# Fitting a minibinder to a DUF669 domain-containing protein

The surface this binder covers on its target, a DUF669 domain-containing protein, spans several strands, the loops beside them and a helical stretch. The binder is a helical miniprotein of 74 residues. Every structure and every verdict on binding here comes from computation, not measurement.

Target sequence: MFTVDHSKGDSFEPIKPGEYEATVMHFEEKTAASGNKRLVVDYEIRSDVEQPCQGQKILYDNFTVTENAMWRFHQASKAAGFPNGMKFKDHIEWANAFLNKPVRLVVGEREHNGKKYPEVKAFKPSEESAPNADPVNISDDDVPF

Starting binder: MSKYEKYYSLLADFVEMRGYDFEEFKKNADEETFERLEREALDYYGFPRSEEEKREMRRYFRMIAEEFLREREQ

The two are predicted to dock like this:
Amino acid sequence: MFTVDHSKGDSFEPIKPGEYEATVMHFEEKTAASGNKRLVVDYEIRSDVEQPCQGQKILYDNFTVTENAMWRFHQASKAAGFPNGMKFKDHIEWANAFLNKPVRLVVGEREHNGKKYPEVKAFKPSEESAPNADPVNISDDDVPF
Amino acid sequence: MSKYEKYYSLLADFVEMRGYDFEEFKKNADEETFERLEREALDYYGFPRSEEEKREMRRYFRMIAEEFLREREQ
């Protein structure tokens, strides 16, 4: 049973800069024209934590597989609770381990063609217990660009 | 691979990562957009590198951007 609320069907809360408890929901590998690989990661802002923007997605977080961008893998690993010294044979094995992990995202914003979008600037360990294994309805079709 | 080629590749990857077609970017991006993406790329790649490495990366990104702007005047 629910009560009809037109505001919930017609609007969304913009994701402002701030920190959000999130779950790693999806990744995809892409290959740049250079031949370098990158992971494109999507997150969902957790609905089981009292915070703004529950259930909304943060899309297109890039992890470029190059020496110069490895800091992101290391910071995200610590945030996801991977022990120091843990080994992965490749970035795909890492990404599979990263899926479904709770992480605390430091979110800023970026610009593309005059529009502003949320951007993951940094990763922190989650301050909230991981969600139970309840079903999660994941959608990655809300890409703003 | 030369350092120029290395940093060219890093910048091109970053421009693609930000949703631009790199060949269109080279031809059409205005100077403010170049400068913004150079700063963003340095931030993305530079942490936690030494100050010397950051200066080197900045120098090469600037050199690359200046070449693109110069080539448009041909």

Each variant is made from the best design so far, the incumbent, and compared with it. Residues belong to the binder unless marked as the target's.

## Variant 1

Q: Would ordering M17R with Y44F give me a better binder?

A: No, a far worse one is predicted. In the incumbent, Met17 in helix 1 lies against target Arg38 and Asn62, while Tyr44 in helix 3 hydrogen-bonds to target Asn62 and Thr64. The variant cannot be placed reliably. A positive charge beside target Arg38, the missing tyrosine hydroxyl, or both could be responsible.

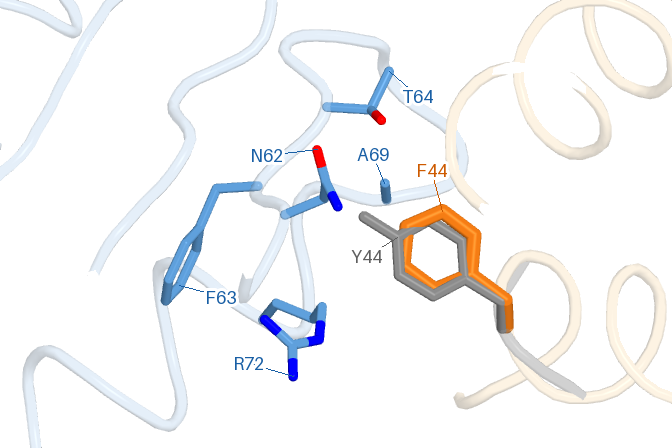
Y44F laid onto the earlier pose near target Asn62 and Thr64, with the old side chain gray, the new orange and target residues blue. Only one of the repeated predictions is pictured each time, with dashes for its possible hydrogen bonds; the text goes by what most predictions agree on, which may be fewer bonds.

## Variant 2

Q: Should R18Q, G19N and Y45S go into the affinity-maturation round?

A: No; they seem to undermine predicted binding severely, leaving no trustworthy pose. The edits remove Arg18, which forms a salt bridge with target Glu119, and the Tyr45 ring, which rests on target Asn68 and Ala69. Gly19 only grazes target His112, though its loop may need glycine's flexibility. The three effects cannot be separated.

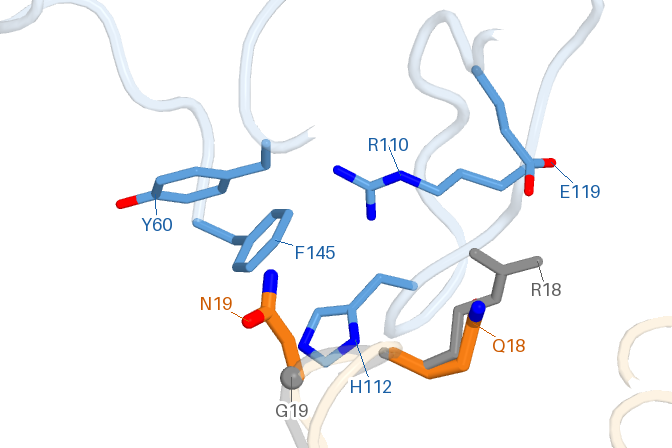
R18Q and G19N laid onto the earlier pose near target Arg110, His112 and Glu119.

## Variant 3

Q: If A41L were made, would you call the result a stronger or weaker binder?

A: Weaker, as modelled. Neither side chain makes steady target contact from this helix 3 position, although Phe47 loses its backbone hydrogen bond to target Trp71. The larger leucine may disturb the binder's own packing, but the contacts do not settle the cause.

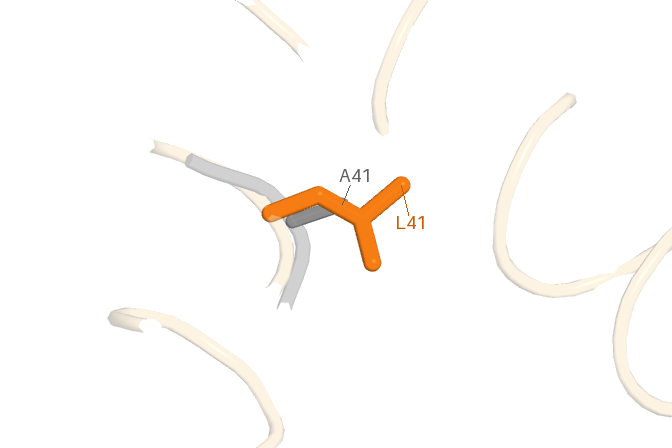
A41L, with no target residue close enough to be drawn.

## Variant 4

Q: Would ordering Y45L give me a better binder than I have now?

A: No, the prediction is much worse. With leucine in place of Tyr45, the binder finds no dependable position. This single edit shows that the helix 3 tyrosine matters, perhaps because a branched aliphatic side chain cannot cover target Asn68 and Ala69 as its flat, polar-tipped ring does.

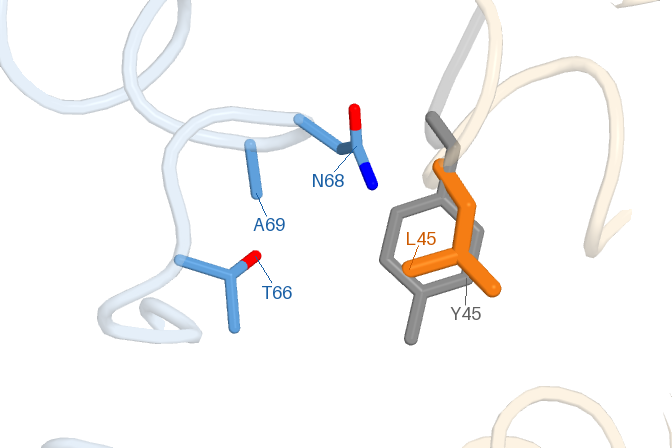
Y45L beside target Thr66, Asn68 and Ala69.

## Variant 5

Q: Should Y45Q and F47P go into affinity maturation?

A: No; computed binding suffers greatly, and the pose becomes uncertain. Glutamine removes the ring from target Asn68 and Ala69, which may be damaging enough. Proline also replaces the Phe47 ring that lay against target Trp71 and could constrain the loop.

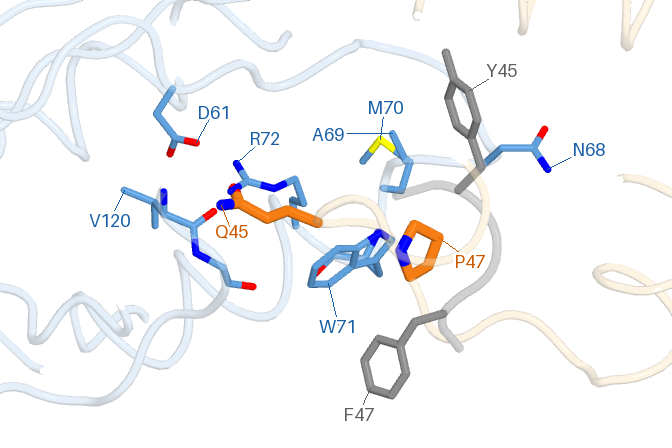
Y45Q and F47P laid onto the earlier pose near target Asn68, Ala69 and Trp71.

## Variant 6

Q: If R49L were made, would the binder be stronger or weaker?

A: Stronger, by prediction, and this becomes the incumbent. Arg49, in the loop after helix 3, only brushes target Asn68, and leucine has no steady target contact, so the contacts leave the gain unexplained. The backbone hydrogen bond from Phe47 to target Trp71 disappears here too, suggesting that it is dispensable.

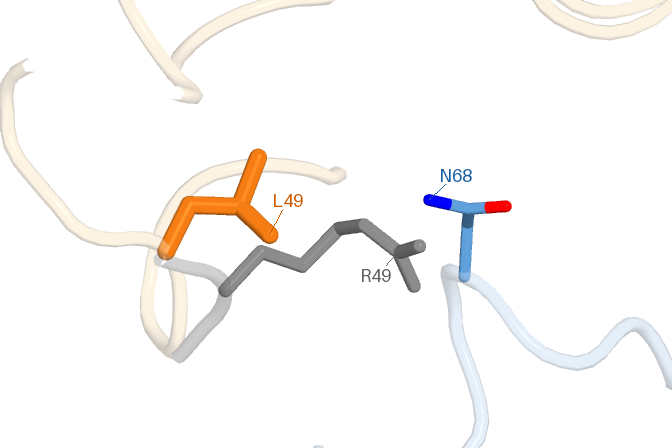
R49L beside target Asn68.

## Variant 7

Q: Would ordering S9N get me a better binder?

A: No, an equivalent one is expected, so the incumbent stays. Ser9 in helix 1 scarcely reaches target Asn36, and asparagine finds no lasting partner. Little is lost or gained at the interface.

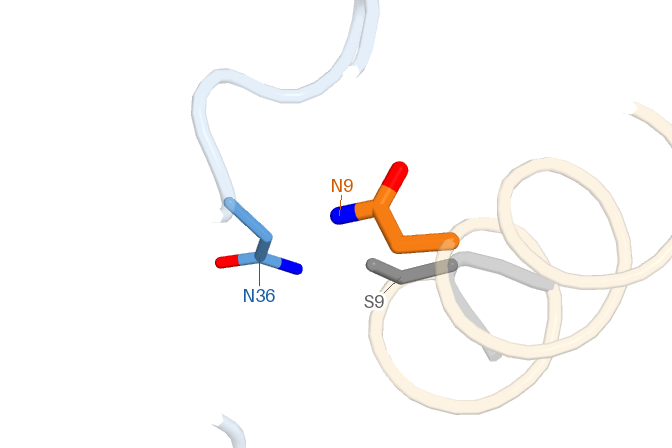
S9N beside target Asn36.

## Variant 8

Q: Do K6Y and E40K belong in the affinity-maturation round?

A: No; modelled binding falls sharply. Tyr6 in helix 1 settles against target Asn68, which lysine only skimmed. In helix 3, Glu40 had no steady contact, but Lys40 puts a positive charge near target Lys121. Arg36 also loses its hydrogen bond to the backbone of target Glu111. Repulsion is a plausible cause, though neither edit is tested alone.

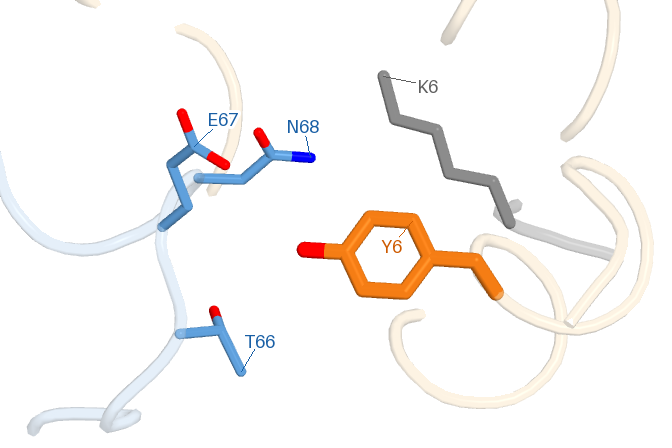
K6Y beside target Thr66, Glu67 and Asn68.

## Variant 9

Q: With F47A, would you call the binder stronger or weaker?

A: Neither; it is predicted to be comparable, and the incumbent stays. Alanine still touches target Trp71, so this loop position apparently does not need a large ring.

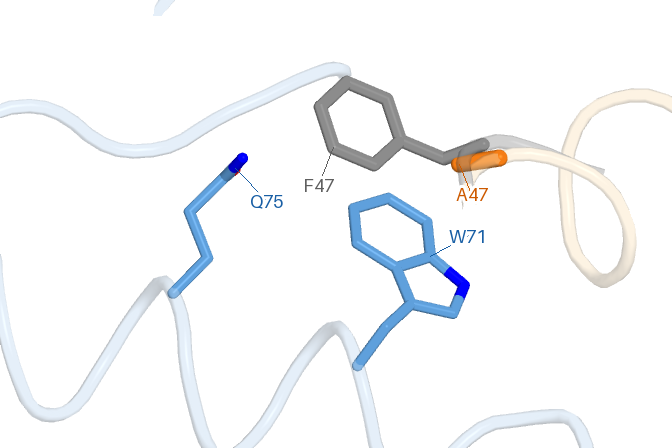
F47A beside target Trp71 and Gln75.

## Variant 10

Q: Would ordering E40R with E73A improve on my current binder?

A: No, it is predicted to be worse. Neither position 40 nor position 73, in helix 4, holds the target before or after. Arg36 again loses its bond to target Glu111, hinting that a positive residue at 40 unsettles this region, although E73A may contribute.

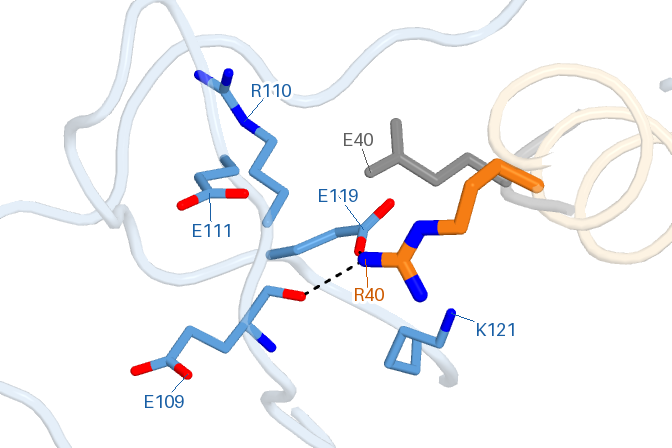
E40R near target Glu111, Glu119 and Lys121.

## Variant 11

Q: Should L10Y and F47A go into the affinity-maturation round?

A: Yes; they seem to boost predicted binding, and both join the incumbent. Leu10 in helix 1 simply leaned on target Asn68. Tyrosine reaches target Thr66 as well and hydrogen-bonds to both the backbone and side chain of target Asn68. Ala47 keeps contact with target Trp71, and Glu16 gains a salt bridge to target Arg38. Since F47A alone was neutral, the gain probably comes from tyrosine offering this polar patch both packing and hydrogen bonds.

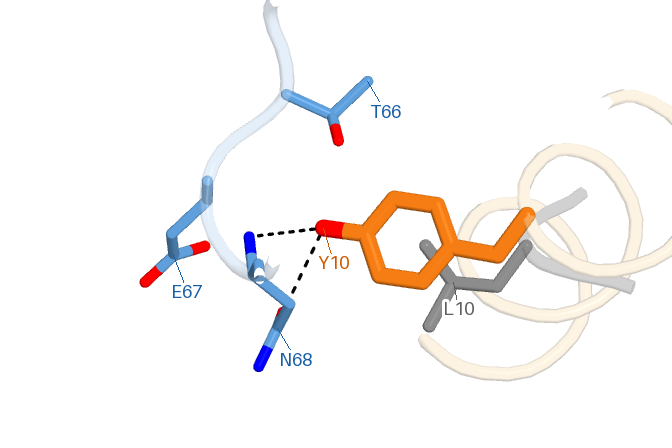
L10Y beside target Thr66, Glu67 and Asn68.

## Variant 12

Q: If S9M and L49F were made, would binding be stronger or weaker?

A: Weaker, as computed. Both positions go from glancing contact to real packing, Met9 on target Ser34 and Phe49 on target Asn68. Covering polar groups with greasy side chains may cost more than it gains, but either edit could be responsible.

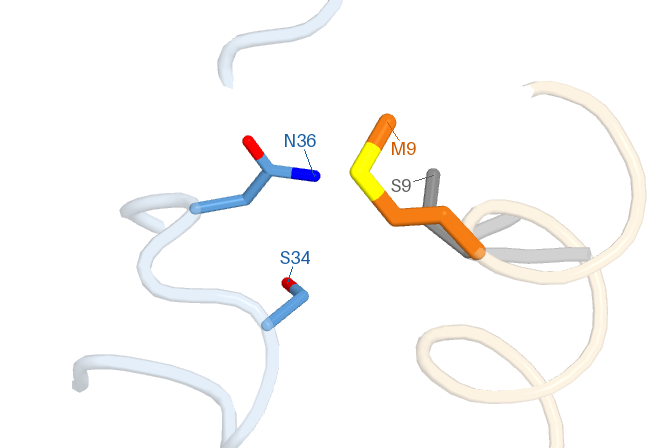
S9M beside target Ser34 and Asn36.

## Variant 13

Q: Would ordering Y10I, V15A and Y45E give me a better binder?

A: No, a far worse one is expected, with no reliable pose. Both tyrosines around target Asn68 are gone, while Val15 had no steady target contact. The outcome fits the earlier losses of Tyr45, though the other edits may add to it.

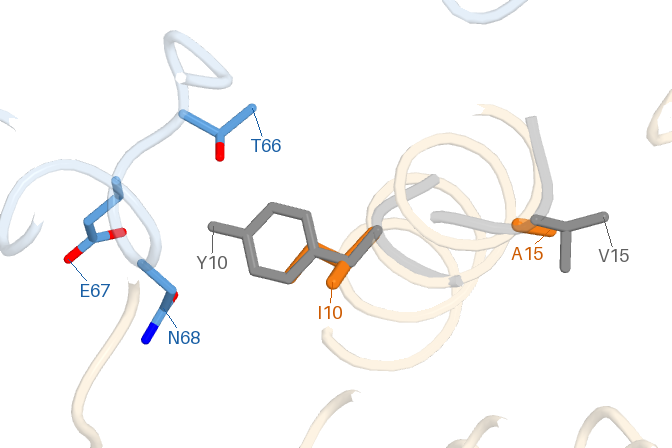
Y10I and V15A laid onto the earlier pose near target Thr66, Glu67 and Asn68.

## Variant 14

Q: Should S9N, P48A and F68I go into affinity maturation?

A: Yes; modelled binding improves, and all three enter the incumbent. Asn9 rests on target Ser34, which serine hardly reached, and Ala48 preserves proline's contact with target Trp71. Position 68 in helix 4 has no steady target contact either way. Elsewhere, Lys6 gains a hydrogen bond to target Asn68. S9N was neutral in an earlier background, and no single edit can be credited here.

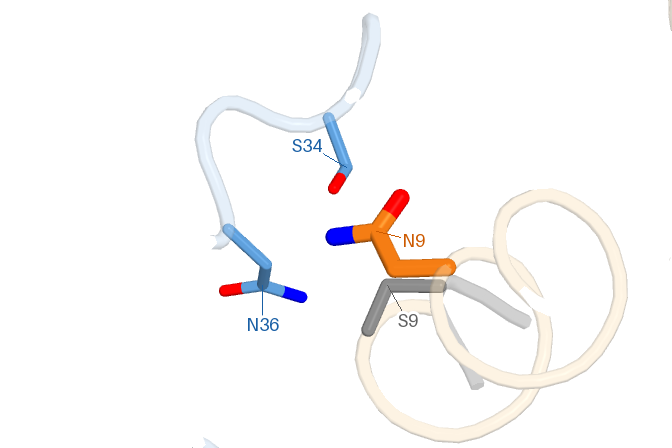
S9N beside target Ser34 and Asn36.

## Variant 15

Q: If Y20L were made, would you call the result stronger or weaker?

A: Neither; the prediction is about the same, so Tyr20 stays. Leucine in this loop only grazes target His112, against which the ring lay, and the Arg18 backbone loses its hydrogen bond to that histidine. Glu16 gains contact with target Ala32. These changes appear minor or offsetting.

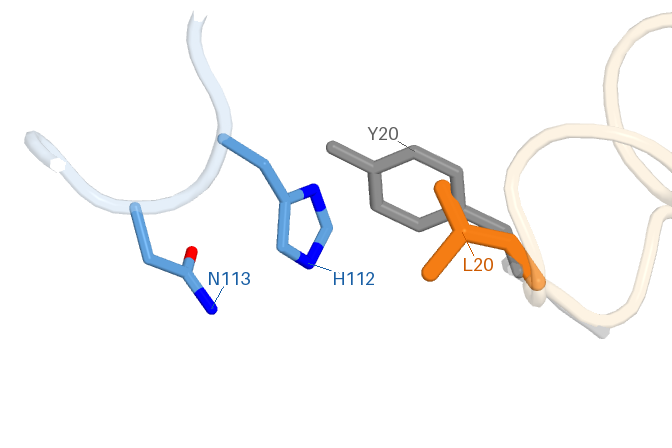
Y20L beside target His112 and Asn113.

## Variant 16

Q: Would ordering K6E, Y20F and L49R get me a better binder?

A: No, a much worse one is predicted. Glu6 forfeits lysine's salt bridge to target Glu67 and hydrogen bond to target Asn68. Phe20 still meets target His112. Arg49 gains a hydrogen bond to target Asn68, while Tyr10 loses its bond to that residue's backbone. The charge reversal and the undoing of R49L are both plausible causes.

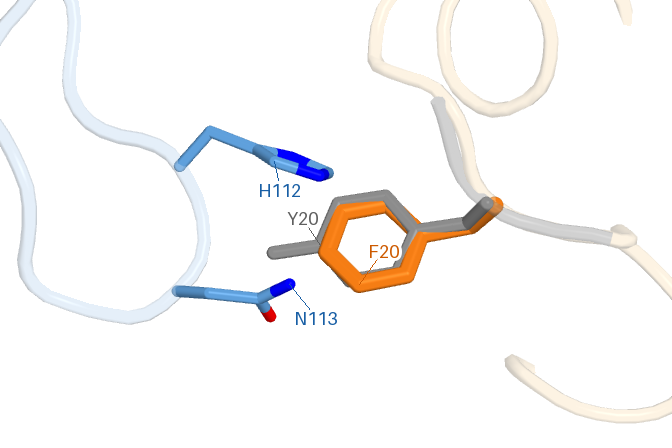
Y20F beside target His112 and Asn113.

## Variant 17

Q: Do Y10M and A48P belong in the affinity-maturation round?

A: No; they seem to undermine computed binding. Met10 touches target Asn68 but lacks tyrosine's hydrogen bonds and its reach to target Thr66. Pro48, like alanine, contacts target Trp71. Lys6 and Asn9 lose their contacts, although Asp43 gains a salt bridge to target Lys121. The thinner polar network may explain the decline, but neither edit is isolated.

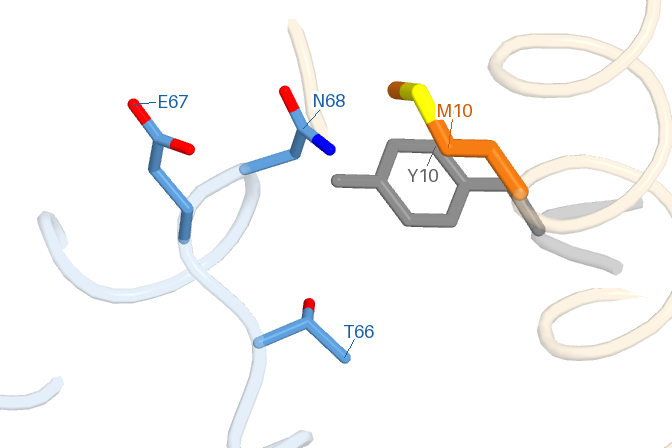
Y10M beside target Thr66, Glu67 and Asn68.

## Variant 18

Q: If Y44W were made, would the binder be stronger or weaker?

A: Weaker, by prediction. Tryptophan fits against target Asn62, Thr64 and Arg72 and hydrogen-bonds to that threonine. However, it loses tyrosine's bonds to the backbone of target Asn62 and Thr64, and its contact with target Ala69. Met17 also parts from target Thr64, and Met57 from target Asn68. The site seems suited to tyrosine's size and hydroxyl.

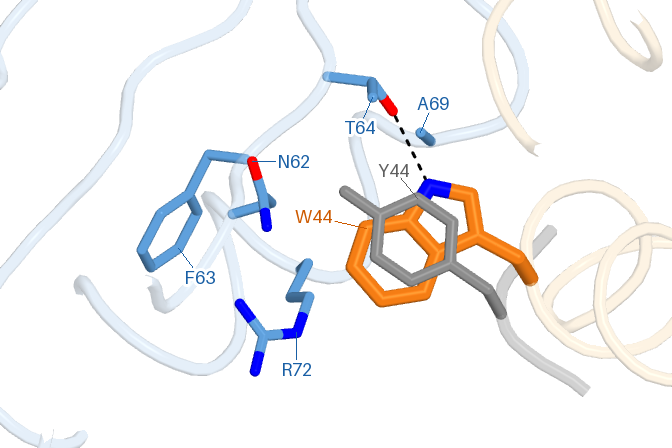
Y44W among target Asn62, Thr64, Ala69 and Arg72.

## The resulting design

The best design is variant 14, which carries S9N, L10Y, F47A, P48A, R49L and F68I. It is predicted to bind far better than the start, with a confidently modelled interface.

Final binder: MSKYEKYYNYLADFVEMRGYDFEEFKKNADEETFERLEREALDYYGAALSEEEKREMRRYFRMIAEEILREREQ

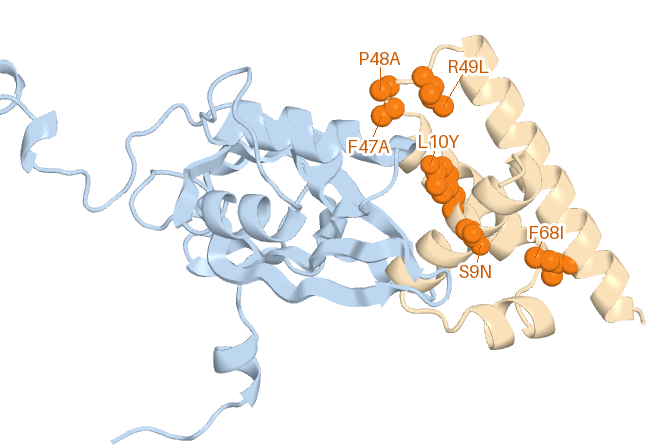
The final complex, with the target pale blue, the binder pale orange and the side chains that differ from the start as orange spheres.

## What this target wants from a binder

The predictions favor three tyrosines: Tyr44 to bond with the backbone of target Asn62 and Thr64, Tyr45 to cover target Asn68 and Ala69, and Tyr10 to add packing and hydrogen bonds at target Asn68. Around them, the favored design pairs Lys6 with target Glu67, Glu16 with target Arg38 and Arg18 with target Glu119. Asp13 hydrogen-bonds to target Ser34 and Asn36, and uncharged Met17 lies against target Arg38. None of these supporting positions is tested alone.

The predictions prefer leucine to arginine at binder position 49 and tolerate alanine at 47 or leucine at 20. They disfavor replacing Tyr45, tryptophan at 44 and leucine at 41. Less certainly, since the edits came in groups, they argue against positive charge at 17 or 40, negative charge at 6, and larger greasy side chains at 9 and 49.